Researcher: The target is an HTH merR-type domain-containing protein from Hyphomicrobiales.

Target sequence: MQFTPGQLRETVGISVETYRHWKRVLPPFADRQGYVAGFSIGDLVAARVLRCLTETFGVRAGHLSELSVAIVRLCNASPWAKLIDRDVVIAPEAQTCRMVGHGTESVRDKPIIICPMSPLMMELGSALKGLLPASEQQQFQFPPVEFSDVRRRAGRSS

Starting nanobody, numbered sequentially: QVQLVESGGGLVQTGGSLRLSCAASGRTLIPEAMGWFRQAPGKEREFVSSIFFKKDRVFYANSVKGRFTISRDNAKNTVYLQMNSLKAEDTAVYYCAALFVERDDGEEEILKFYWGQGTQVTVSS

Structure prediction before any mutation:
Amino acid sequence: MQFTPGQLRETVGISVETYRHWKRVLPPFADRQGYVAGFSIGDLVAARVLRCLTETFGVRAGHLSELSVAIVRLCNASPWAKLIDRDVVIAPEAQTCRMVGHGTESVRDKPIIICPMSPLMMELGSALKGLLPASEQQQFQFPPVEFSDVRRRAGRSS
Amino acid sequence: QVQLVESGGGLVQTGGSLRLSCAASGRTLIPEAMGWFRQAPGKEREFVSSIFFKKDRVFYANSVKGRFTISRDNAKNTVYLQMNSLKAEDTAVYYCAALFVERDDGEEEILKFYWGQGTQVTVSS
Repeated sequence: MQFTPGQLRETVGISVETYRHWKRVLPPFADRQGYVAGFSIGDLVAARVLRCLTETFGVRAGHLSELSVAIVRLCNASPWAKLIDRDVVIAPEAQTCRMVGHGTESVRDKPIIICPMSPLMMELGSALKGLLPASEQQQFQFPPVEFSDVRRRAGRSS
Repeated sequence: QVQLVESGGGLVQTGGSLRLSCAASGRTLIPEAMGWFRQAPGKEREFVSSIFFKKDRVFYANSVKGRFTISRDNAKNTVYLQMNSLKAEDTAVYYCAALFVERDDGEEEILKFYWGQGTQVTVSS
């Protein structure tokens, strides 16, 4: 399935101005030539992660040029259903970008950024239901809720 | 350990051409991507061009489109940057970068960037 620039902007929640800026400074967005600028579902997921880095962590888009390459690669490497149980972990000093099982990162002695994928994937899934016919929405469904609820609200005091 | 070695920098007049090369050694696996970044004195490092090895896709910064061409040699994990119609604003240290998969065991995926030491490109009038 391929998405237009308009569908990407609406689903990910970025303005036309933001998208145009990303085309200028982020390699995965820079050269979408032709009449159809087809984005994969992994590209939408990556764009949502990039929005989180810019809006929540205050990172300027121009400073994400190399990281955007890694994030797009990571978000396209796994099927949609597996991403909900993952974290993106960025370690600037180690020069790494990682996709790991959710909650497997623990105490560190150097600064890192952890972007949990579950809330981003749920938001994207909801936005896609508003844009796509019901027949196309089934591929964006998540696994049964029991495992997802354990981390959010296990019914135990923590 | 991966080592990146750049070559081909130098002094050239405006309108001239240079060809940079960068070889990645120390691993037998091909990188996910290789590319070029540059840093002029007093400025932040900026993206120039990249190539994805598996999909053979290339990307360029707007400031270099039409003038620079990135290419690769799969057999040597080597990328080239052909720089034509050089301008004074292209004067910078050019750094090669490579992105490798360090681990992919189904539970954890780790990508790491490696950087060269840089090669000076100077464009004079």

Modeller: The structures and binding effects here are model predictions, so experiments might show something different.

Researcher: I'm curious whether the binder replacements P31L and F113L leave the target bound more firmly than the starting design does.

Modeller: No, far less firmly, by prediction. Originally, P31 in CDR1 has no steady contact, while F113 in CDR3 rests against the target's E66 and A70 and makes a backbone hydrogen bond to Q95. The mutant has no reliable pose, and this pair alone can't tell us which replacement matters.

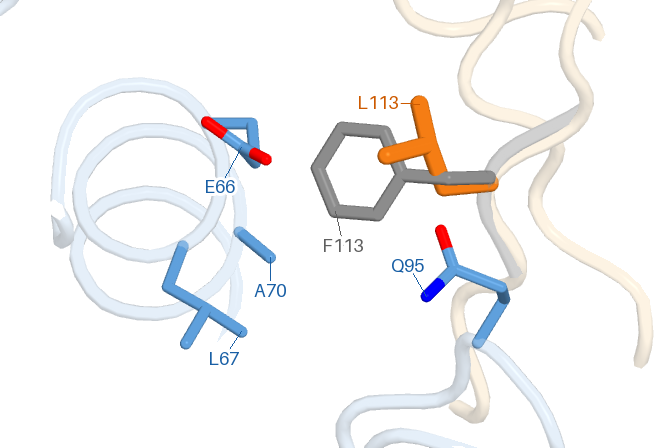
F113L overlaid on the earlier pose, with the old side chain gray, the new one orange, and target residues E66, L67, A70 and Q95 blue. Each close-up shows one of several predicted models, with close polar atoms joined by dashes; the text follows the consensus of the predictions, so the two can differ.

Researcher: Is the mutant with only F113L a poorer binder than the starting design?

Modeller: Yes, a far poorer one is predicted, again without a dependable pose. So this replacement does the damage even without P31L. Leucine is hydrophobic too, but probably can't cover the target helix at E66 and A70 as a broad aromatic ring does.

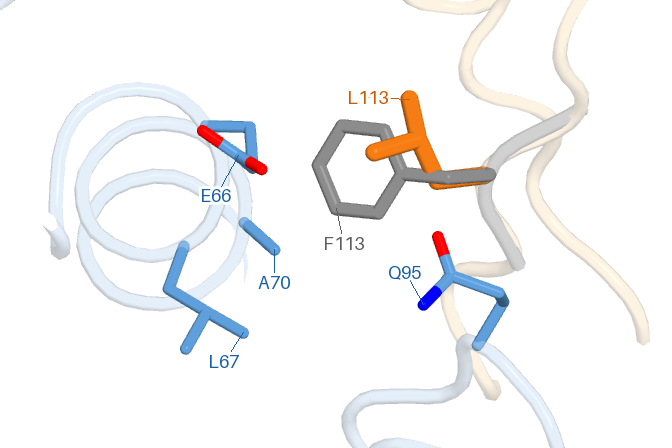
F113L overlaid on the earlier pose, beside target residues E66, L67, A70 and Q95.

Researcher: Is binding diminished in the E109L mutant?

Modeller: No, predicted binding is enhanced. This CDR3 position keeps its backbone hydrogen bond to the target's M99, while its side chain shifts from M99 to L74. Joining two leucines plausibly buries enough hydrophobic surface to outweigh the loss of backbone hydrogen bonds from binder G106 and E107 to target R86. This becomes the best design so far.

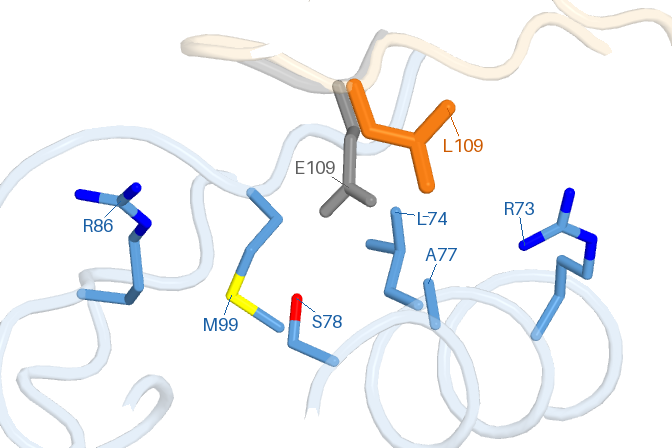
E109L among target residues L74, A77, R86 and M99.

Researcher: With L109 in place, could F113L weaken the interaction?

Modeller: Yes, it likely weakens it greatly. Here the phenylalanine touches the target's E66, L67 and A70. Leucine keeps E66 and the backbone bond to Q95 but misses the other two, and binder I110 loses target T96. That supports the idea that the ring's reach matters.

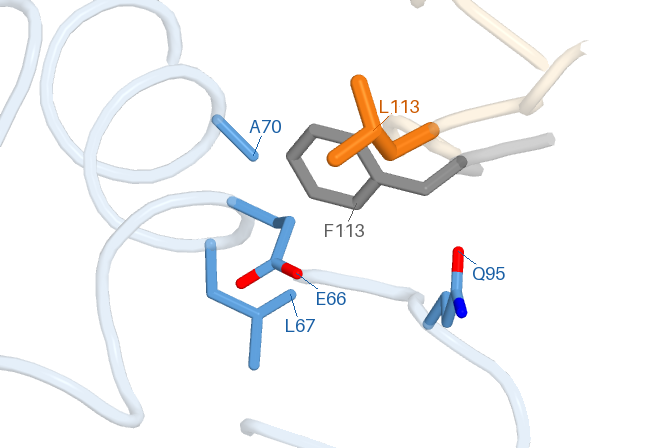
F113L beside target residues E66, L67, A70 and Q95.

Researcher: Any binding benefit from L111N with F113D?

Modeller: None, they're predicted to be a severe liability. In CDR3, L111 lies against the target's A70, R73 and L74, with a backbone hydrogen bond to C97. The mutant can't be placed reliably. Both hydrophobic side chains turn polar, and burying them, with an aspartate near target E66, is probably costly.

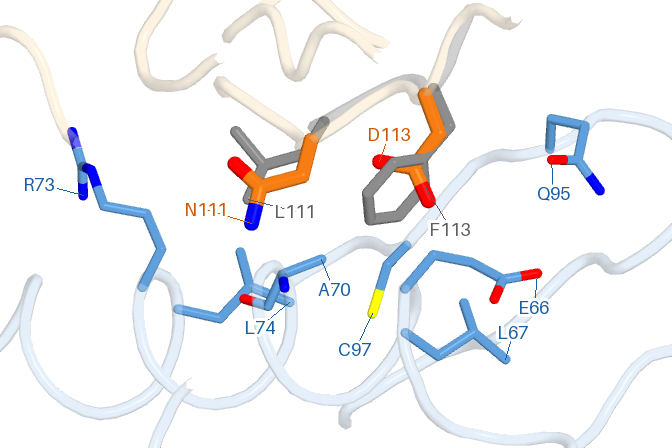
L111N and F113D overlaid on the earlier pose, near target residues E66, A70, R73 and L74.

Researcher: What's the verdict on E107G, I110V and L111M together?

Modeller: Unfavourable, with weaker predicted binding. These CDR3 replacements remove glancing contacts at 107, retain target T96 and R98 at 110, and add side-chain contact with target C97 at 111. Binder E108 gains a salt bridge to R86 and K112 a hydrogen bond to A94. However, E108 leaves target V100 and L109 loses its backbone bond to M99, so the loop may pair less well with that strand.

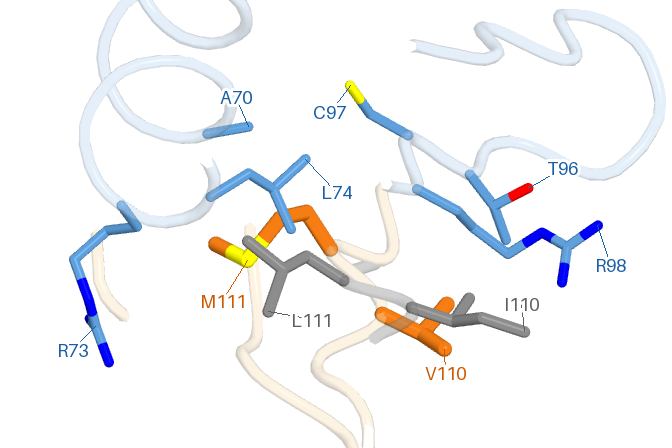
L111M and I110V with target residues A70, L74, T96, C97 and R98.

Researcher: Does L111M alone hold the target more firmly than the best design so far?

Modeller: No, less firmly in the prediction. Methionine touches the same target residues as leucine, A70, R73 and L74, and keeps the backbone bond to C97. The contacts don't explain the drop, though a more flexible side chain may cost more to fix in place.

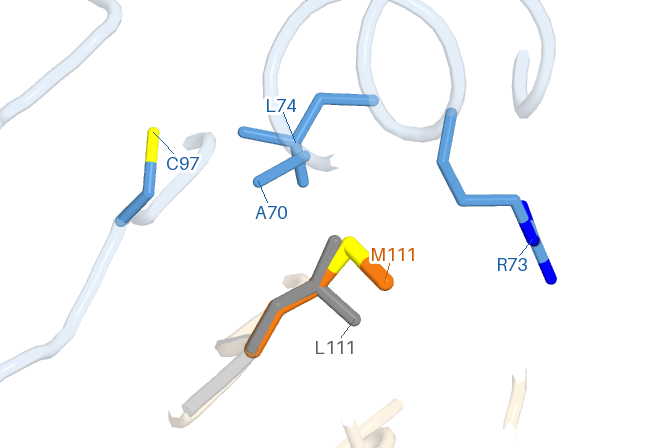
L111M beside target residues A70, R73, L74 and C97.

Researcher: Is the I110F, L111I, K112F mutant a poorer binder?

Modeller: Yes, it's computed to be much poorer, with no trustworthy pose. The original three residues run along the target's T96 to R98 strand. Two bulky rings and different branching at 111 may spoil the fit, though their effects can't be separated.

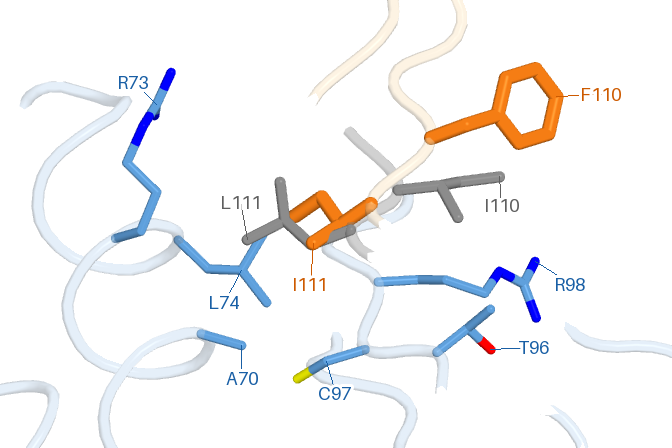
L111I and I110F overlaid on the earlier pose, near target residues L74, T96, C97 and R98.

Researcher: Is binding diminished with F52D and I110V?

Modeller: No, it's predicted to be enhanced. In CDR2, F52 touches the target's V69, whereas aspartate finds no steady partner. V110 meets target T96 and R98 just as isoleucine does, and binder R103 now approaches the like-charged R98. These contacts don't account for the gain, but both replacements enter the best design so far.

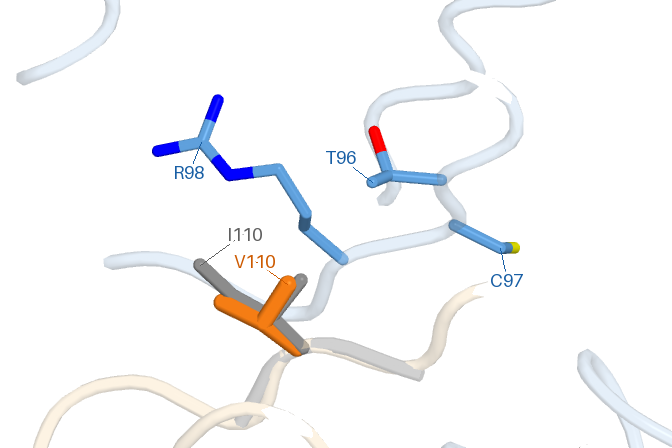
I110V beside target residues T96, C97 and R98.

Researcher: Could R57I, V58M and L111M together weaken the interaction?

Modeller: Unlikely; they should strengthen it. In CDR2, R57 sits near the target's R32, and isoleucine swaps that probable repulsion for packing. Position 58, previously without a steady contact, now rests on target Q33 and bonds to its backbone. Binder D52 forms a salt bridge with R73, K54 also touches R73, and F59 gains contact with P28. M111 loses target A70.

Since L111M hurts on its own in the earlier design, I suspect the CDR2 pair drives the gain, though neither is isolated. All three join the best design so far.

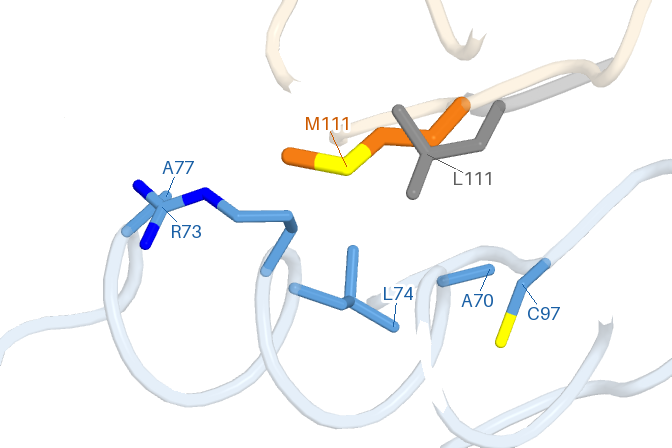
L111M with target residues A70, R73, L74, A77 and C97.

Researcher: Any binding benefit from I57P?

Modeller: None, it's a predicted liability. Proline only grazes the target's R32. Binder Y60 loses its backbone bond to D31, F59 loses P28, and K54 loses R73. New contacts elsewhere, including a salt bridge from binder E44 to target R60, don't compensate. Proline's constrained backbone may pull CDR2 out of alignment.

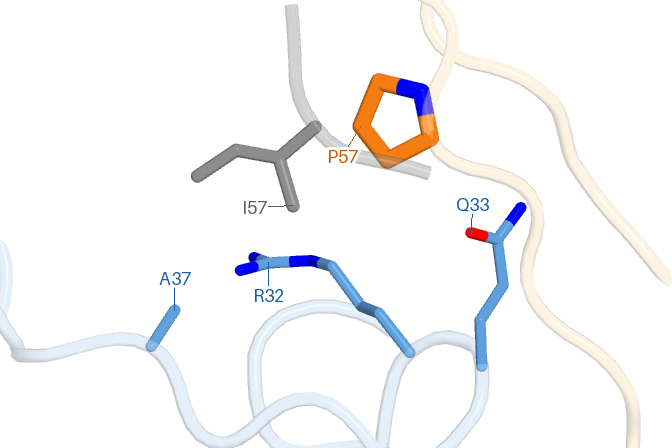
I57P beside target residues R32, Q33 and A37.

Researcher: What's the verdict on E32L, D52N and L99Q?

Modeller: Very unfavourable, with far weaker predicted binding and no credible pose. The binder's E32 in CDR1 and D52 both form salt bridges with target R73, while its L99 in CDR3 covers V69, A70 and R73. The mutant removes both negative charges and makes a hydrophobic contact polar, and any of these could contribute.

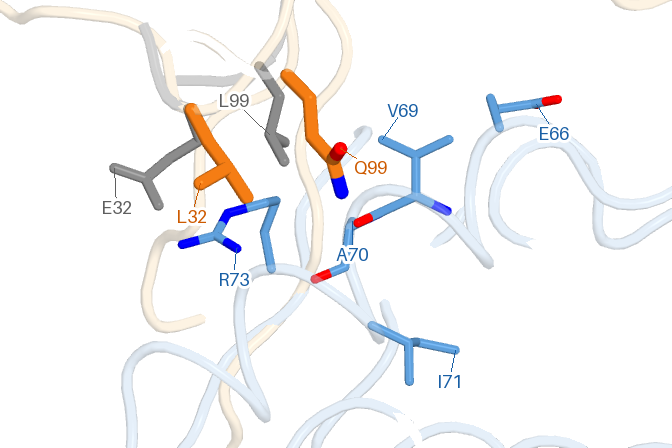
L99Q and E32L overlaid on the earlier pose, near target residues V69, A70 and R73.

Researcher: I'm curious whether D52T with K54R grips the target more firmly than the best design so far.

Modeller: No, the modelled grip is far weaker. Both CDR2 positions lose the target's R73 and find no steady alternative. Binder L99 loses R73 too, although M111 regains A70. Threonine can't replace the salt bridge, and without that neighbouring acid, an arginine may be unwelcome near R73.

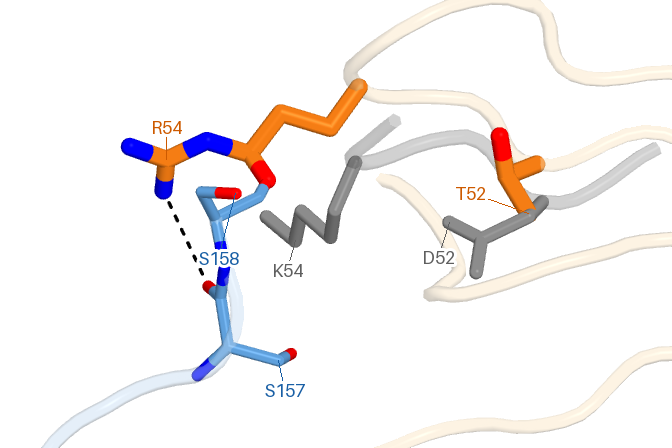
K54R and D52T, with the earlier binder overlaid on the new pose and target residues S157 and S158 drawn.

Researcher: Is the D52Y, L99D, L109R mutant a poorer binder?

Modeller: Yes, far poorer by prediction, and its pose is uncertain. It gives up D52's salt bridge to target R73 and puts charges where binder leucines cover V69, A70 and L74. Those nonpolar surfaces probably suit charges badly, but no single replacement can be blamed.

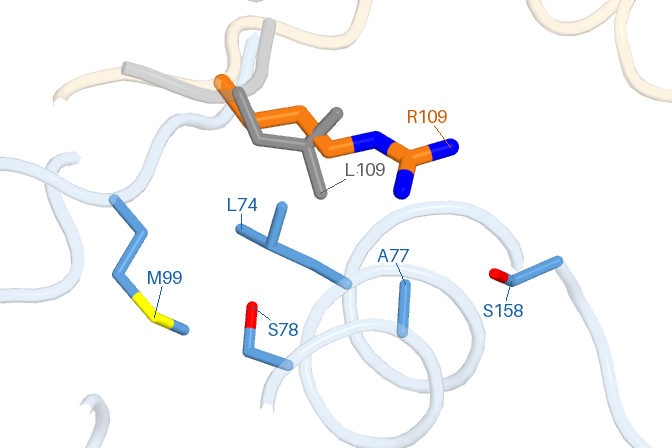
L109R with target residues L74, A77, S78 and M99.

Researcher: Is binding diminished with K55L, M111E and F113H?

Modeller: Yes, greatly diminished in the prediction, with no convincing pose. K55 in CDR2 forms a salt bridge to the target's D43 and hydrogen bonds to S40 and N76, which leucine's side chain can't make. Meanwhile, two hydrophobic CDR3 residues facing the target helix become charged or polar. Each change is a plausible contributor.

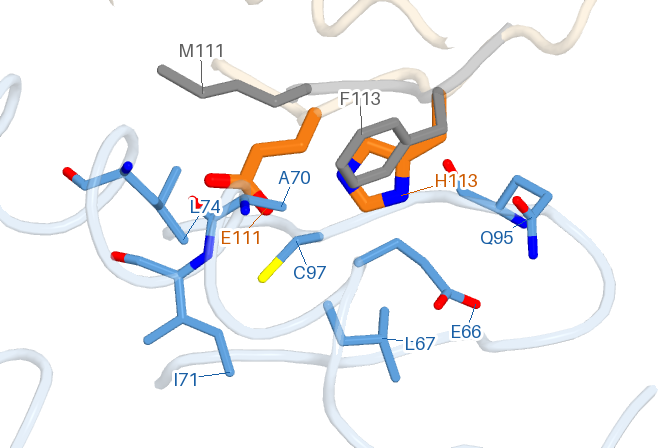
F113H and M111E overlaid on the earlier pose, near target residues E66, A70, L74 and Q95.

Researcher: Could L109Y weaken the interaction?

Modeller: Yes, it likely does. Tyrosine keeps the target's L74 and the backbone bond to M99, and also reaches A77. Binder E107 regains its backbone bond to R86, but K54 now brings its positive charge close to R73. That repulsion or a poorer fit of the ring might outweigh the added contacts.

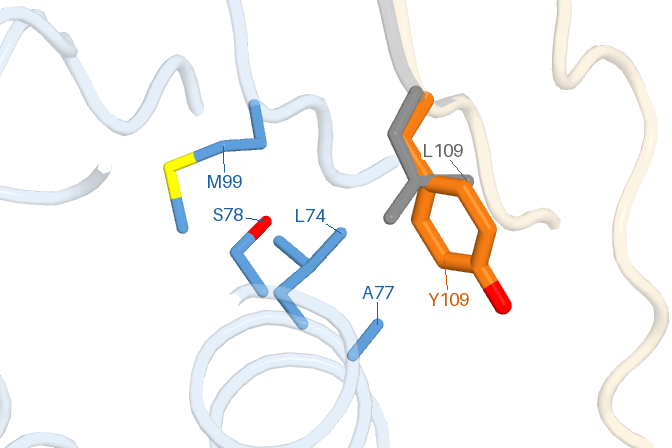
L109Y beside target residues L74, A77, S78 and M99.

Researcher: Which design comes out best overall?

Modeller: The one carrying F52D, R57I, V58M, E109L, I110V and L111M. It has a confidently modelled interface and is predicted to bind far better than the start.

Its sequence is QVQLVESGGGLVQTGGSLRLSCAASGRTLIPEAMGWFRQAPGKEREFVSSIDFKKDIMFYANSVKGRFTISRDNAKNTVYLQMNSLKAEDTAVYYCAALFVERDDGEELVMKFYWGQGTQVTVSS

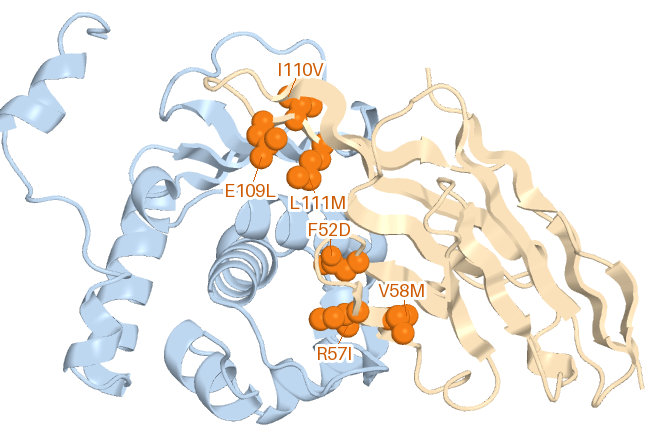
The final complex, with the target pale blue, the binder pale orange, and side chains that differ from the start as orange spheres.

Researcher: So what does this target want from a binder?

Modeller: The predictions favour a CDR3 that pairs its backbone with target Q95, C97 and M99 while laying hydrophobic side chains on the helix from E66 to L74. The clearest preferences in the binder are phenylalanine over leucine at 113, and leucine over glutamate or tyrosine at 109. At 111, leucine beats methionine in the only direct comparison, although the best design carries methionine.

Combined replacements give less certain support for other binder positions: leucine at 99, acids at 32 and 52 facing target R73, lysine at 55 facing D43, and uncharged, hydrophobic residues at 57 and 58 along R32 and Q33.

The predictions argue against proline at 57, shrinking the ring at 113, stripping the acids around target R73, and putting polar or charged side chains on the helix's hydrophobic patch.